# Side-chain requirements for a minibinder against acetolactate synthase

A binder for this site on acetolactate synthase from Litoreibacter roseus must cover aromatic and aliphatic side chains while accommodating the charged groups and exposed backbone around them. Burying the former is favorable, but burying the latter is costly unless they find polar partners. The starting design is a 94-residue minibinder.

Target sequence: MLGARVALGFFLGATASVAEDAIKVPSGAQVVFQEMRIDDGGGSDAVLRVRYVAPQIADTSTYGFDVIEPDLSYLCETHGLLLRSERAPDTREIVISIASEPIAFGETTPEVVQYFDVFRVDSDHCIWSGL

Starting binder sequence: MTADDFELEAVRVVVREDGQLRIRAKFALSPDDRMTLLAVVEPDGSPAIEVSPLPKPVMELPEDEARDLAEDLLEQALEAAERGEAEVVYAGDQ

Folding the sequences together gives this model.
Amino acid sequence: MLGARVALGFFLGATASVAEDAIKVPSGAQVVFQEMRIDDGGGSDAVLRVRYVAPQIADTSTYGFDVIEPDLSYLCETHGLLLRSERAPDTREIVISIASEPIAFGETTPEVVQYFDVFRVDSDHCIWSGL
Amino acid sequence: MTADDFELEAVRVVVREDGQLRIRAKFALSPDDRMTLLAVVEPDGSPAIEVSPLPKPVMELPEDEARDLAEDLLEQALEAAERGEAEVVYAGDQ
Repeated sequence: MLGARVALGFFLGATASVAEDAIKVPSGAQVVFQEMRIDDGGGSDAVLRVRYVAPQIADTSTYGFDVIEPDLSYLCETHGLLLRSERAPDTREIVISIASEPIAFGETTPEVVQYFDVFRVDSDHCIWSGL
Repeated sequence: MTADDFELEAVRVVVREDGQLRIRAKFALSPDDRMTLLAVVEPDGSPAIEVSPLPKPVMELPEDEARDLAEDLLEQALEAAERGEAEVVYAGDQ
């Protein structure tokens, strides 16, 4: 009796934890949301930082910045604007970042690949700021 | 590799009422190797710095050397701002 219950429980636990909330992006990289941060707590110059992980971008020969950069714009337009409307509707700036592994905000970790872009929000669209 | 290998192209600094600074700076290592530095400097002077994309030579640096480089680039951006060579914005809590 006990052996059957234990085997069932272990099988269920082993199979589910790998499944992901991966977001489909133009590059085909498997991008998973890591965290959202609101820098400054709601002033008109507050910045919404939306941070993602995609282990595949560690292969920079396949997933270079030119390949990933459209993903950043796509994520801003789809997920970033949604988060903004729900949590920080007064923010005018969104920073989208994708890293090859989870890293804390503001760490300089040269062995971890990270790409980001800064966007301004205008009329419910993300406009690449250039700087 | 050192901060002197990079050319500062643009700096924007947002100054918060609580003394926090938010910095964006664009640097060029070459015509094809540009990077953006984002930093938040707290009132006690401690910085959080991110850079993207990292040029290949920087990615190959030891972690402590990469951190020192990032801090040196941030210092260059702040010195440019003190000289009036940056866009400076004073933000309120509005």

All structures and changes in binding are computed, and none has been checked by experiment. Each candidate is made from, and compared with, the parent sequence, meaning the best design so far. Swaps always concern the binder, and target residues are identified as such.

## 1. Arg16His and Pro53Leu

The Arg16His, Pro53Leu variant is predicted to bind the target far worse. In the parent sequence, Arg16 forms a salt bridge with target Asp40, and loop residue Pro53 rests against target Phe65 and Tyr115. Histidine is usually uncharged and leucine lacks proline's rigidity, so either swap could contribute, but the candidate yields no reliable complex to inspect.

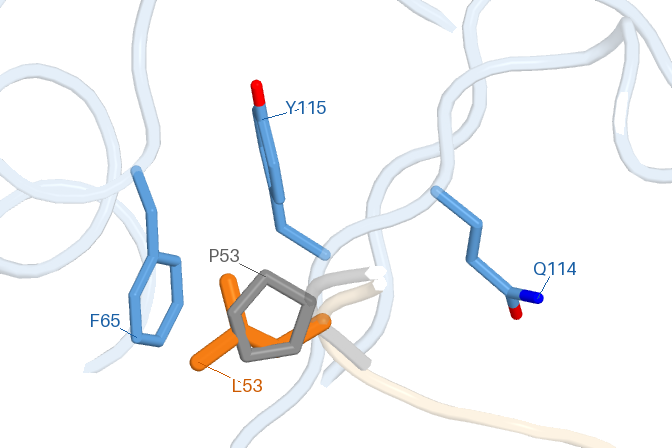
Pro53Leu is overlaid on the parent pose near target Phe65 and Tyr115, with the old side chain gray, the new one orange and target residues blue. These views use one predicted model apiece and draw its polar contacts as dashes; the text counts only contacts that most of the models share.

## 2. Arg22Glu, Ala25Ile, Leu38Tyr and Ala91Glu

Carrying these four swaps, the binder is expected to attach far less firmly. Arg22 and Ala91 originally contact target Asp45, while Leu38 in strand 3 covers target Val95, Phe116 and Val118. No dependable arrangement emerges, perhaps because the glutamates repel the aspartate or tyrosine crowds the hydrophobic patch.

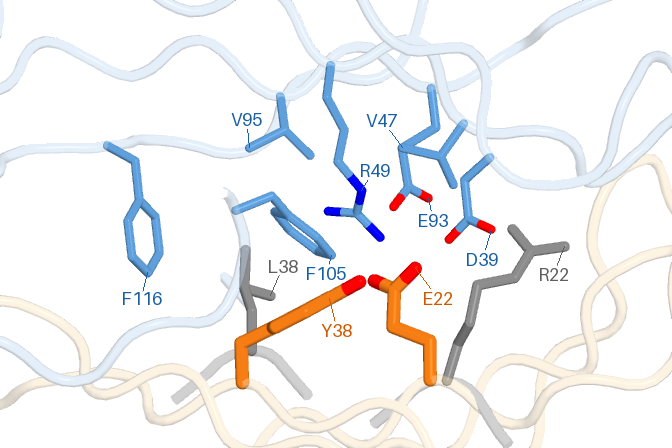
Arg22Glu and Leu38Tyr are overlaid on the parent pose near target Val47, Val95 and Phe116.

## 3. Ala25Leu, Ala48Thr, Glu50Met and Gln94His

Modeling suggests that these swaps greatly loosen binding, leaving the binder's placement uncertain. Of the replaced residues, only Glu50 in strand 4 is well engaged, pairing with target Arg51 and hydrogen-bonding to the backbone of target Gly106. Methionine cannot supply that charge, a plausible cause that this candidate does not isolate.

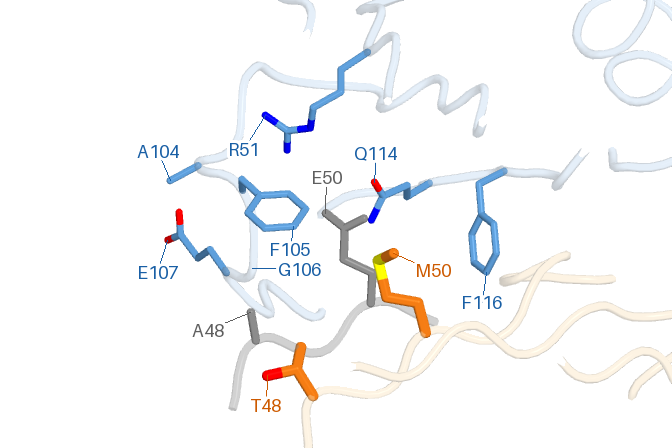
Glu50Met and Ala48Thr appear with target Arg51, Phe105 and Gly106.

## 4. Arg16Ala, Ile49Arg, Leu54Ile and Gln94Pro

This variant is predicted to bind far worse. Arg16Ala removes the salt bridge to target Asp40, whereas the other positions only graze the target in the parent sequence. Without a credible new complex, the contacts cannot account for so large a loss.

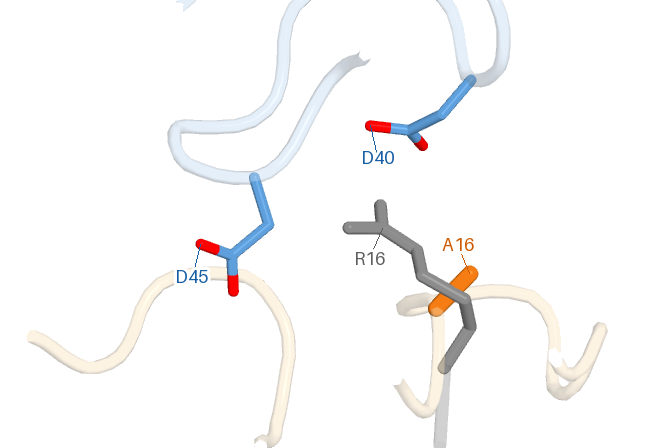
Arg16Ala is overlaid on the parent pose near target Asp40 and Asp45.

## 5. Arg22Gln, Arg24Tyr, Val58Asn and Glu63Met

With these swaps, the binder is expected to hold far less firmly and has no well-defined position. Arg24 in strand 2 previously pairs with target Glu93 and hydrogen-bonds to target Ser129 and the Leu131 backbone. Neutral tyrosine is unlikely to reproduce this network, although the other swaps may share responsibility.

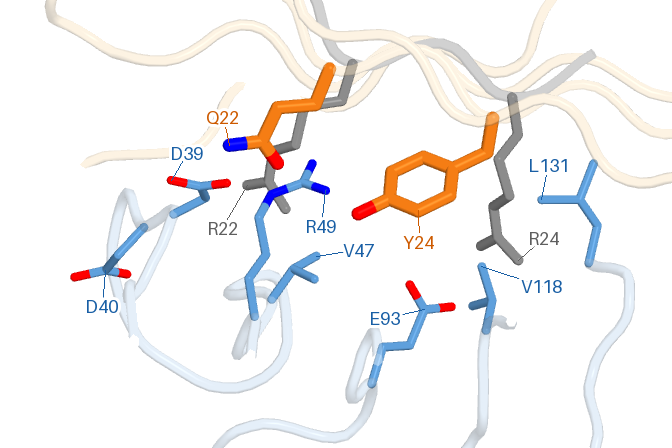
Arg24Tyr and Arg22Gln appear with target Val47, Glu93 and Leu131.

## 6. Arg16Gly, Arg22Leu, Val40Ile and Glu63Asn

The modeled complex suggests that these swaps tighten binding, and all four are carried forward. Ile40 keeps valine's contact with target Phe105 and also reaches target Asp39. In helix 2, Asn63 hydrogen-bonds to target Glu111, where glutamate had placed like charges together. These gains may outweigh the loss of the arginines' bonds to target Asp40 and Asp45, which appear dispensable in this combination.

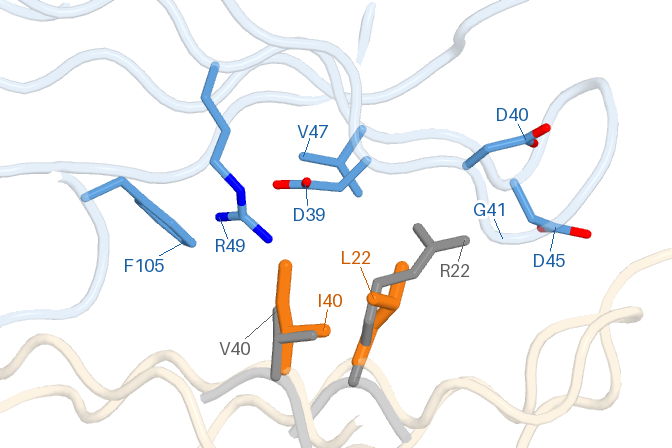
Arg22Leu and Val40Ile appear with target Asp39, Val47 and Phe105.

## 7. Ile40Gln and Arg67Leu

The Ile40Gln, Arg67Leu variant is predicted to bind far worse, with no trustworthy bound geometry. Arg67 only brushes target Thr108 beforehand, so the likelier cause is replacing isoleucine with a polar amide beside target Phe105.

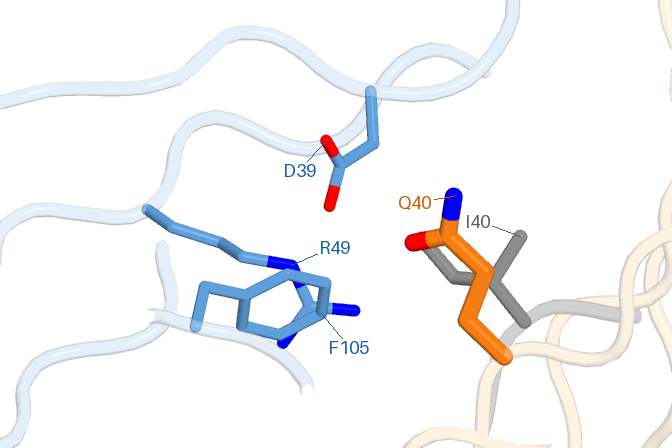
Ile40Gln appears with target Asp39, Arg49 and Phe105.

## 8. Ser52Phe and Met59Trp

Carrying Ser52Phe and Met59Trp, the binder is expected to attach much less firmly. Ser52 in strand 4 hydrogen-bonds to the backbone of target Gln114 and Phe116, while Met59 is peripheral. Phenylalanine has no hydroxyl and may be too large for this close approach, though the new complex is too uncertain to confirm it.

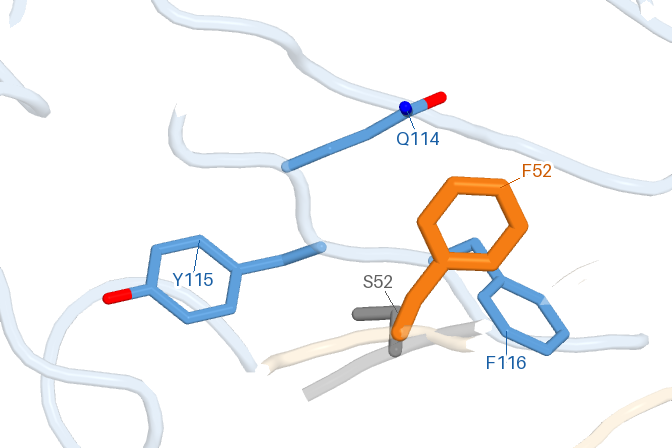
Ser52Phe appears with target Gln114, Tyr115 and Phe116.

## 9. Ala10Ser, Leu22Phe, Leu38Glu and Arg67Phe

The model suggests that these swaps loosen binding and reposition the binder. Phe22 now covers target Val95, Phe116 and Val118, formerly the partners of Leu38, while Glu38 retains only target Phe116 and bonds to its backbone. Ser10 loses target Leu131, and Phe67 settles against target Thr108 and Pro110. The added aromatic packing may not repay the cost of a charge beside the hydrophobic patch.

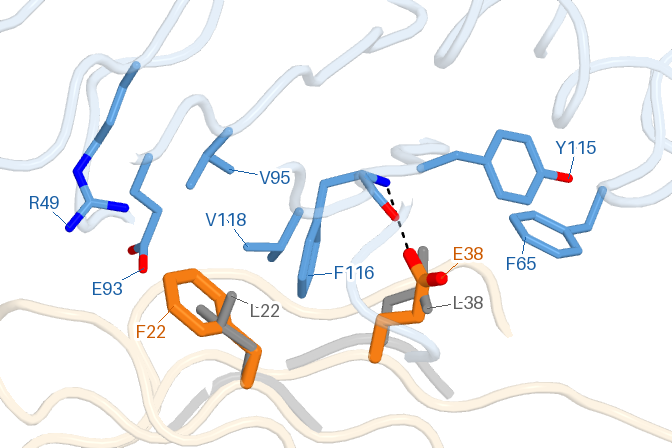
Leu22Phe and Leu38Glu appear near target Val95, Phe116 and Val118, with the old binder overlaid on the new pose.

## 10. Val11Ala and Val51Ala

The Val11Ala, Val51Ala variant is predicted to bind better and becomes the parent sequence. Before and after, these strand positions make only glancing contact with target Leu131 and Phe116, respectively, and Asn63 even loses its hydrogen bond to target Glu111. The contacts do not explain the gain.

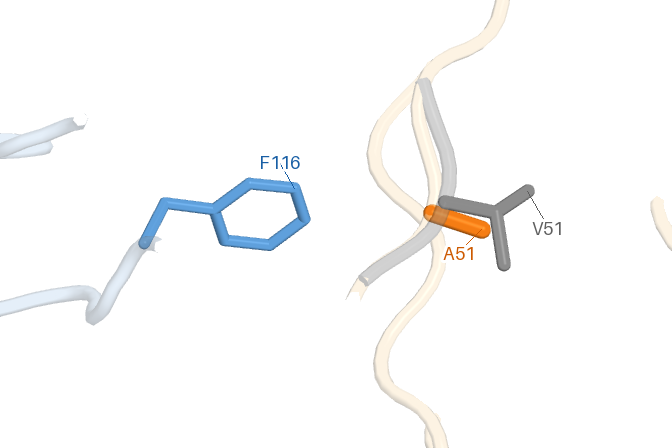
Val51Ala appears beside target Phe116.

## 11. Ile40Trp

With Ile40Trp alone, the binder is expected to attach far less firmly. Tryptophan still meets target Asp39 and Phe105, but elsewhere Val14 gains contact with target Asp45 and Ala91 loses target Gly41. These shifts suggest that the bulky indole disturbs how the binder sits, even though its own partners are retained.

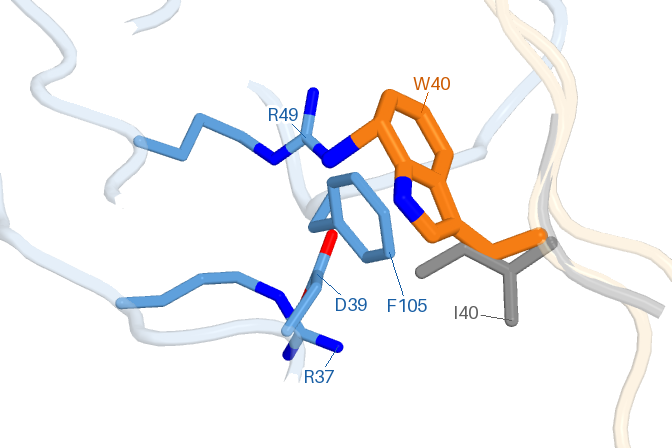
Ile40Trp appears with target Arg37, Asp39, Arg49 and Phe105.

## 12. Gly16Gln and Glu50Ile

Modeling suggests that Gly16Gln and Glu50Ile sharply weaken binding, and no convincing complex results. Gly16 scarcely meets the target, whereas Glu50 bonds to target Arg51 and the Gly106 backbone. Isoleucine, like methionine earlier, cannot replace the carboxylate, making this swap the more likely cause.

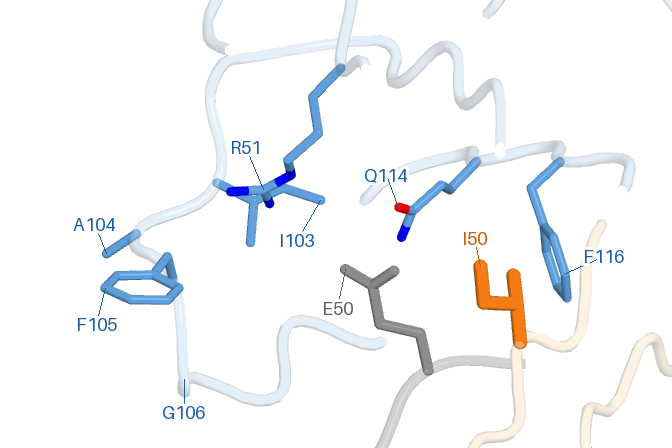
Glu50Ile appears with target Arg51, Phe105 and Gly106.

## 13. Thr36Leu

The Thr36Leu variant is predicted to bind better, and the swap is kept. Threonine in strand 3 contacts target Phe116; leucine preserves this and extends to target Gly130. Nearby, Leu38 regains target Val118, and Glu50 regains packing against target Gly106 and Phe116. A longer, wholly nonpolar side chain probably covers this hydrophobic surface more completely.

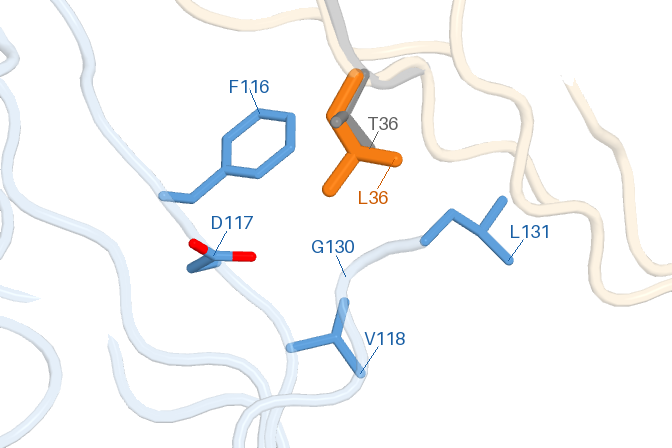
Thr36Leu appears with target Phe116, Val118 and Gly130.

## 14. Lys26Glu and Ala91Leu

Carrying Lys26Glu and Ala91Leu, the binder is expected to hold much less firmly. Glu26 still touches target Leu131 but loses lysine's hydrogen bond to its backbone, plausibly because a carboxylate cannot act as the donor. Leu91 keeps target Gly41 but loses target Asp45, and Glu17 parts from target Gly42. Either swap could drive the decline.

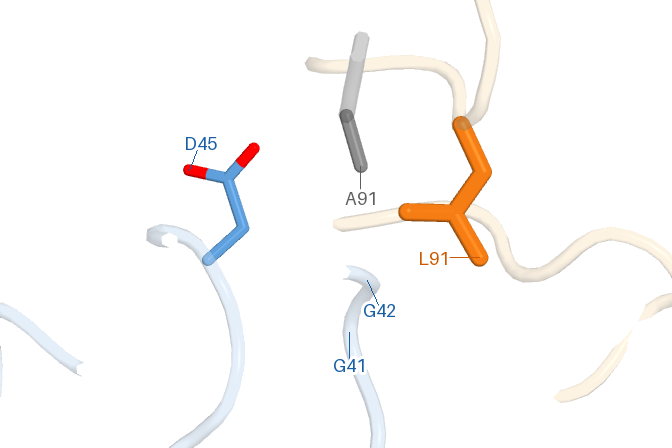
Ala91Leu appears with target Gly41, Gly42 and Asp45.

## 15. Ala10Arg, Gly16Gln, Ala25Ile and Leu61Tyr

The calculation suggests that these swaps greatly loosen binding, with no settled placement on the target. All four original residues touch it only lightly, so lost contacts offer little explanation. Every replacement is larger, and crowding at the interface or within the binder is possible.

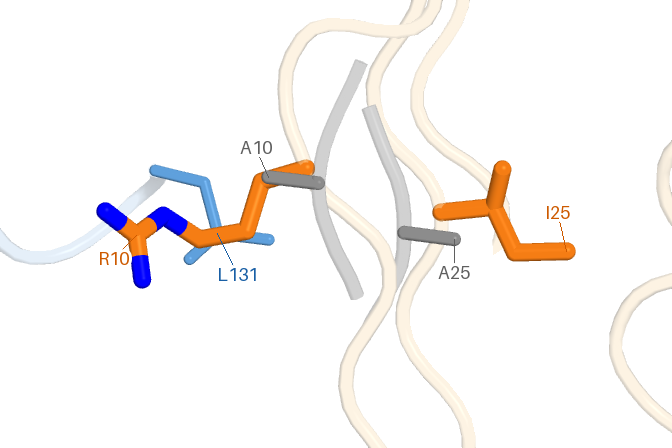
Ala10Arg and Ala25Ile are overlaid on the parent pose near target Leu131.

## 16. Asp18Val and Asn63Phe

The Asp18Val, Asn63Phe variant is predicted to bind far worse and cannot be positioned reliably. In the parent sequence, Asn63 lies against target Pro110 and hydrogen-bonds to the backbone of target Thr108. Phenylalanine cannot make that bond, which may matter more than the marginal contact of Asp18 with target Asp40.

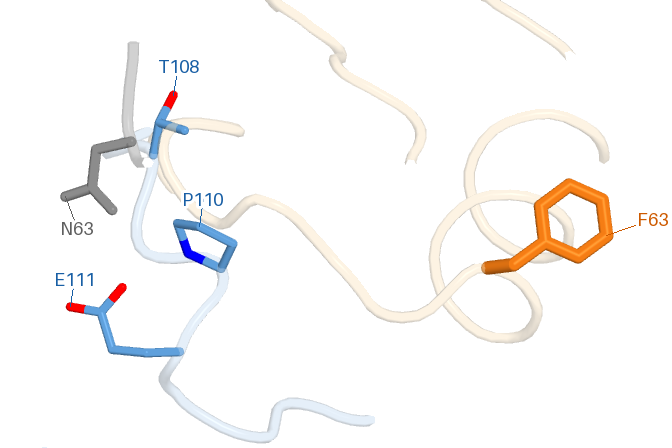
Asn63Phe is overlaid on the parent pose near target Thr108, Pro110 and Glu111.

## 17. Gln20Lys and Ala91Asn

With Gln20Lys and Ala91Asn, the binder is expected to attach about as firmly, and the parent sequence is retained. Lys20 remains peripheral. Asn91 keeps alanine's contacts and adds a hydrogen bond to the backbone of target Gly41, perhaps offset by Glu17 losing target Gly42.

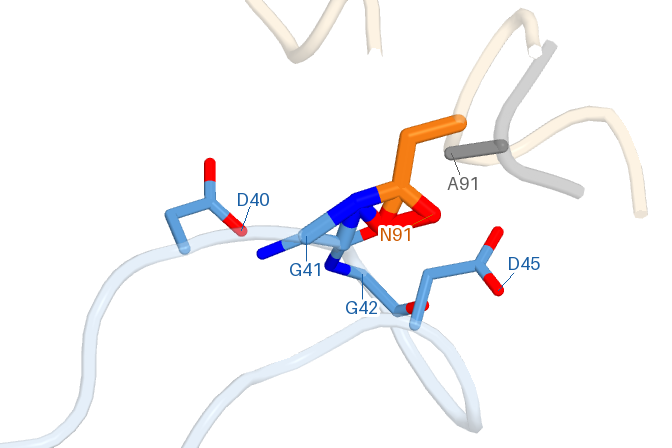
Ala91Asn appears with target Gly41, Gly42 and Asp45.

## 18. Leu22Val, Glu50Ile, Pro53Asp and Ala91Val

Modeling suggests that these swaps severely weaken binding and leave the complex unresolved. Glu50Ile again removes the partner of target Arg51, while Pro53Asp introduces a charge where proline meets target Phe65 and Tyr115. Both are plausible liabilities, but their effects cannot be separated from those of the valines.

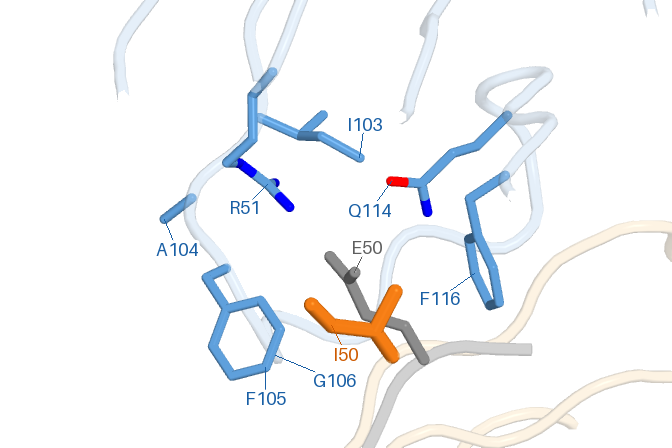
Glu50Ile is overlaid on the parent pose near target Arg51, Phe105 and Gly106.

## The final design and what the target favors

Candidate 13 is the best overall and is predicted to bind far better than the starting design, with a confidently modeled interface. It carries Val11Ala, Arg16Gly, Arg22Leu, Thr36Leu, Val40Ile, Val51Ala and Glu63Asn.

Final binder sequence: MTADDFELEAARVVVGEDGQLLIRAKFALSPDDRMLLLAIVEPDGSPAIEASPLPKPVMELPNDEARDLAEDLLEQALEAAERGEAEVVYAGDQ

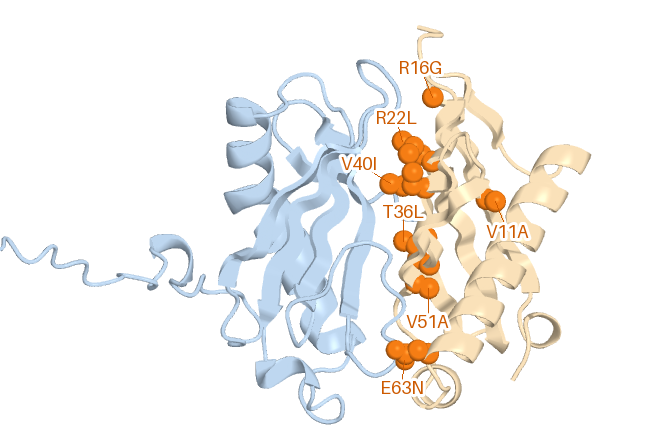
The final complex shows the target in pale blue and the binder in pale orange, with side chains that differ from the start as orange spheres.

The predictions favor medium-sized aliphatic side chains along binder strand 3: Leu36 and Leu38 over the patch around target Phe116, and Ile40 against target Phe105. Pro53 extends this nonpolar cover to target Phe65 and Tyr115. The evidence is clearest at positions 36 and 40, where single swaps favor leucine over threonine and isoleucine over tryptophan.

Around this center, the models favor matched polar partners: positive Arg24 for target Glu93, negative Glu50 for target Arg51, and Lys26, Ser52 and Asn63 for hydrogen bonds to the target backbone. These preferences are inferred from combined swaps and are less certain. On the same terms, the predictions argue against removing those polar groups, placing acidic residues at binder positions 38 or 53, and introducing large aromatic rings at positions 40, 52 or 63.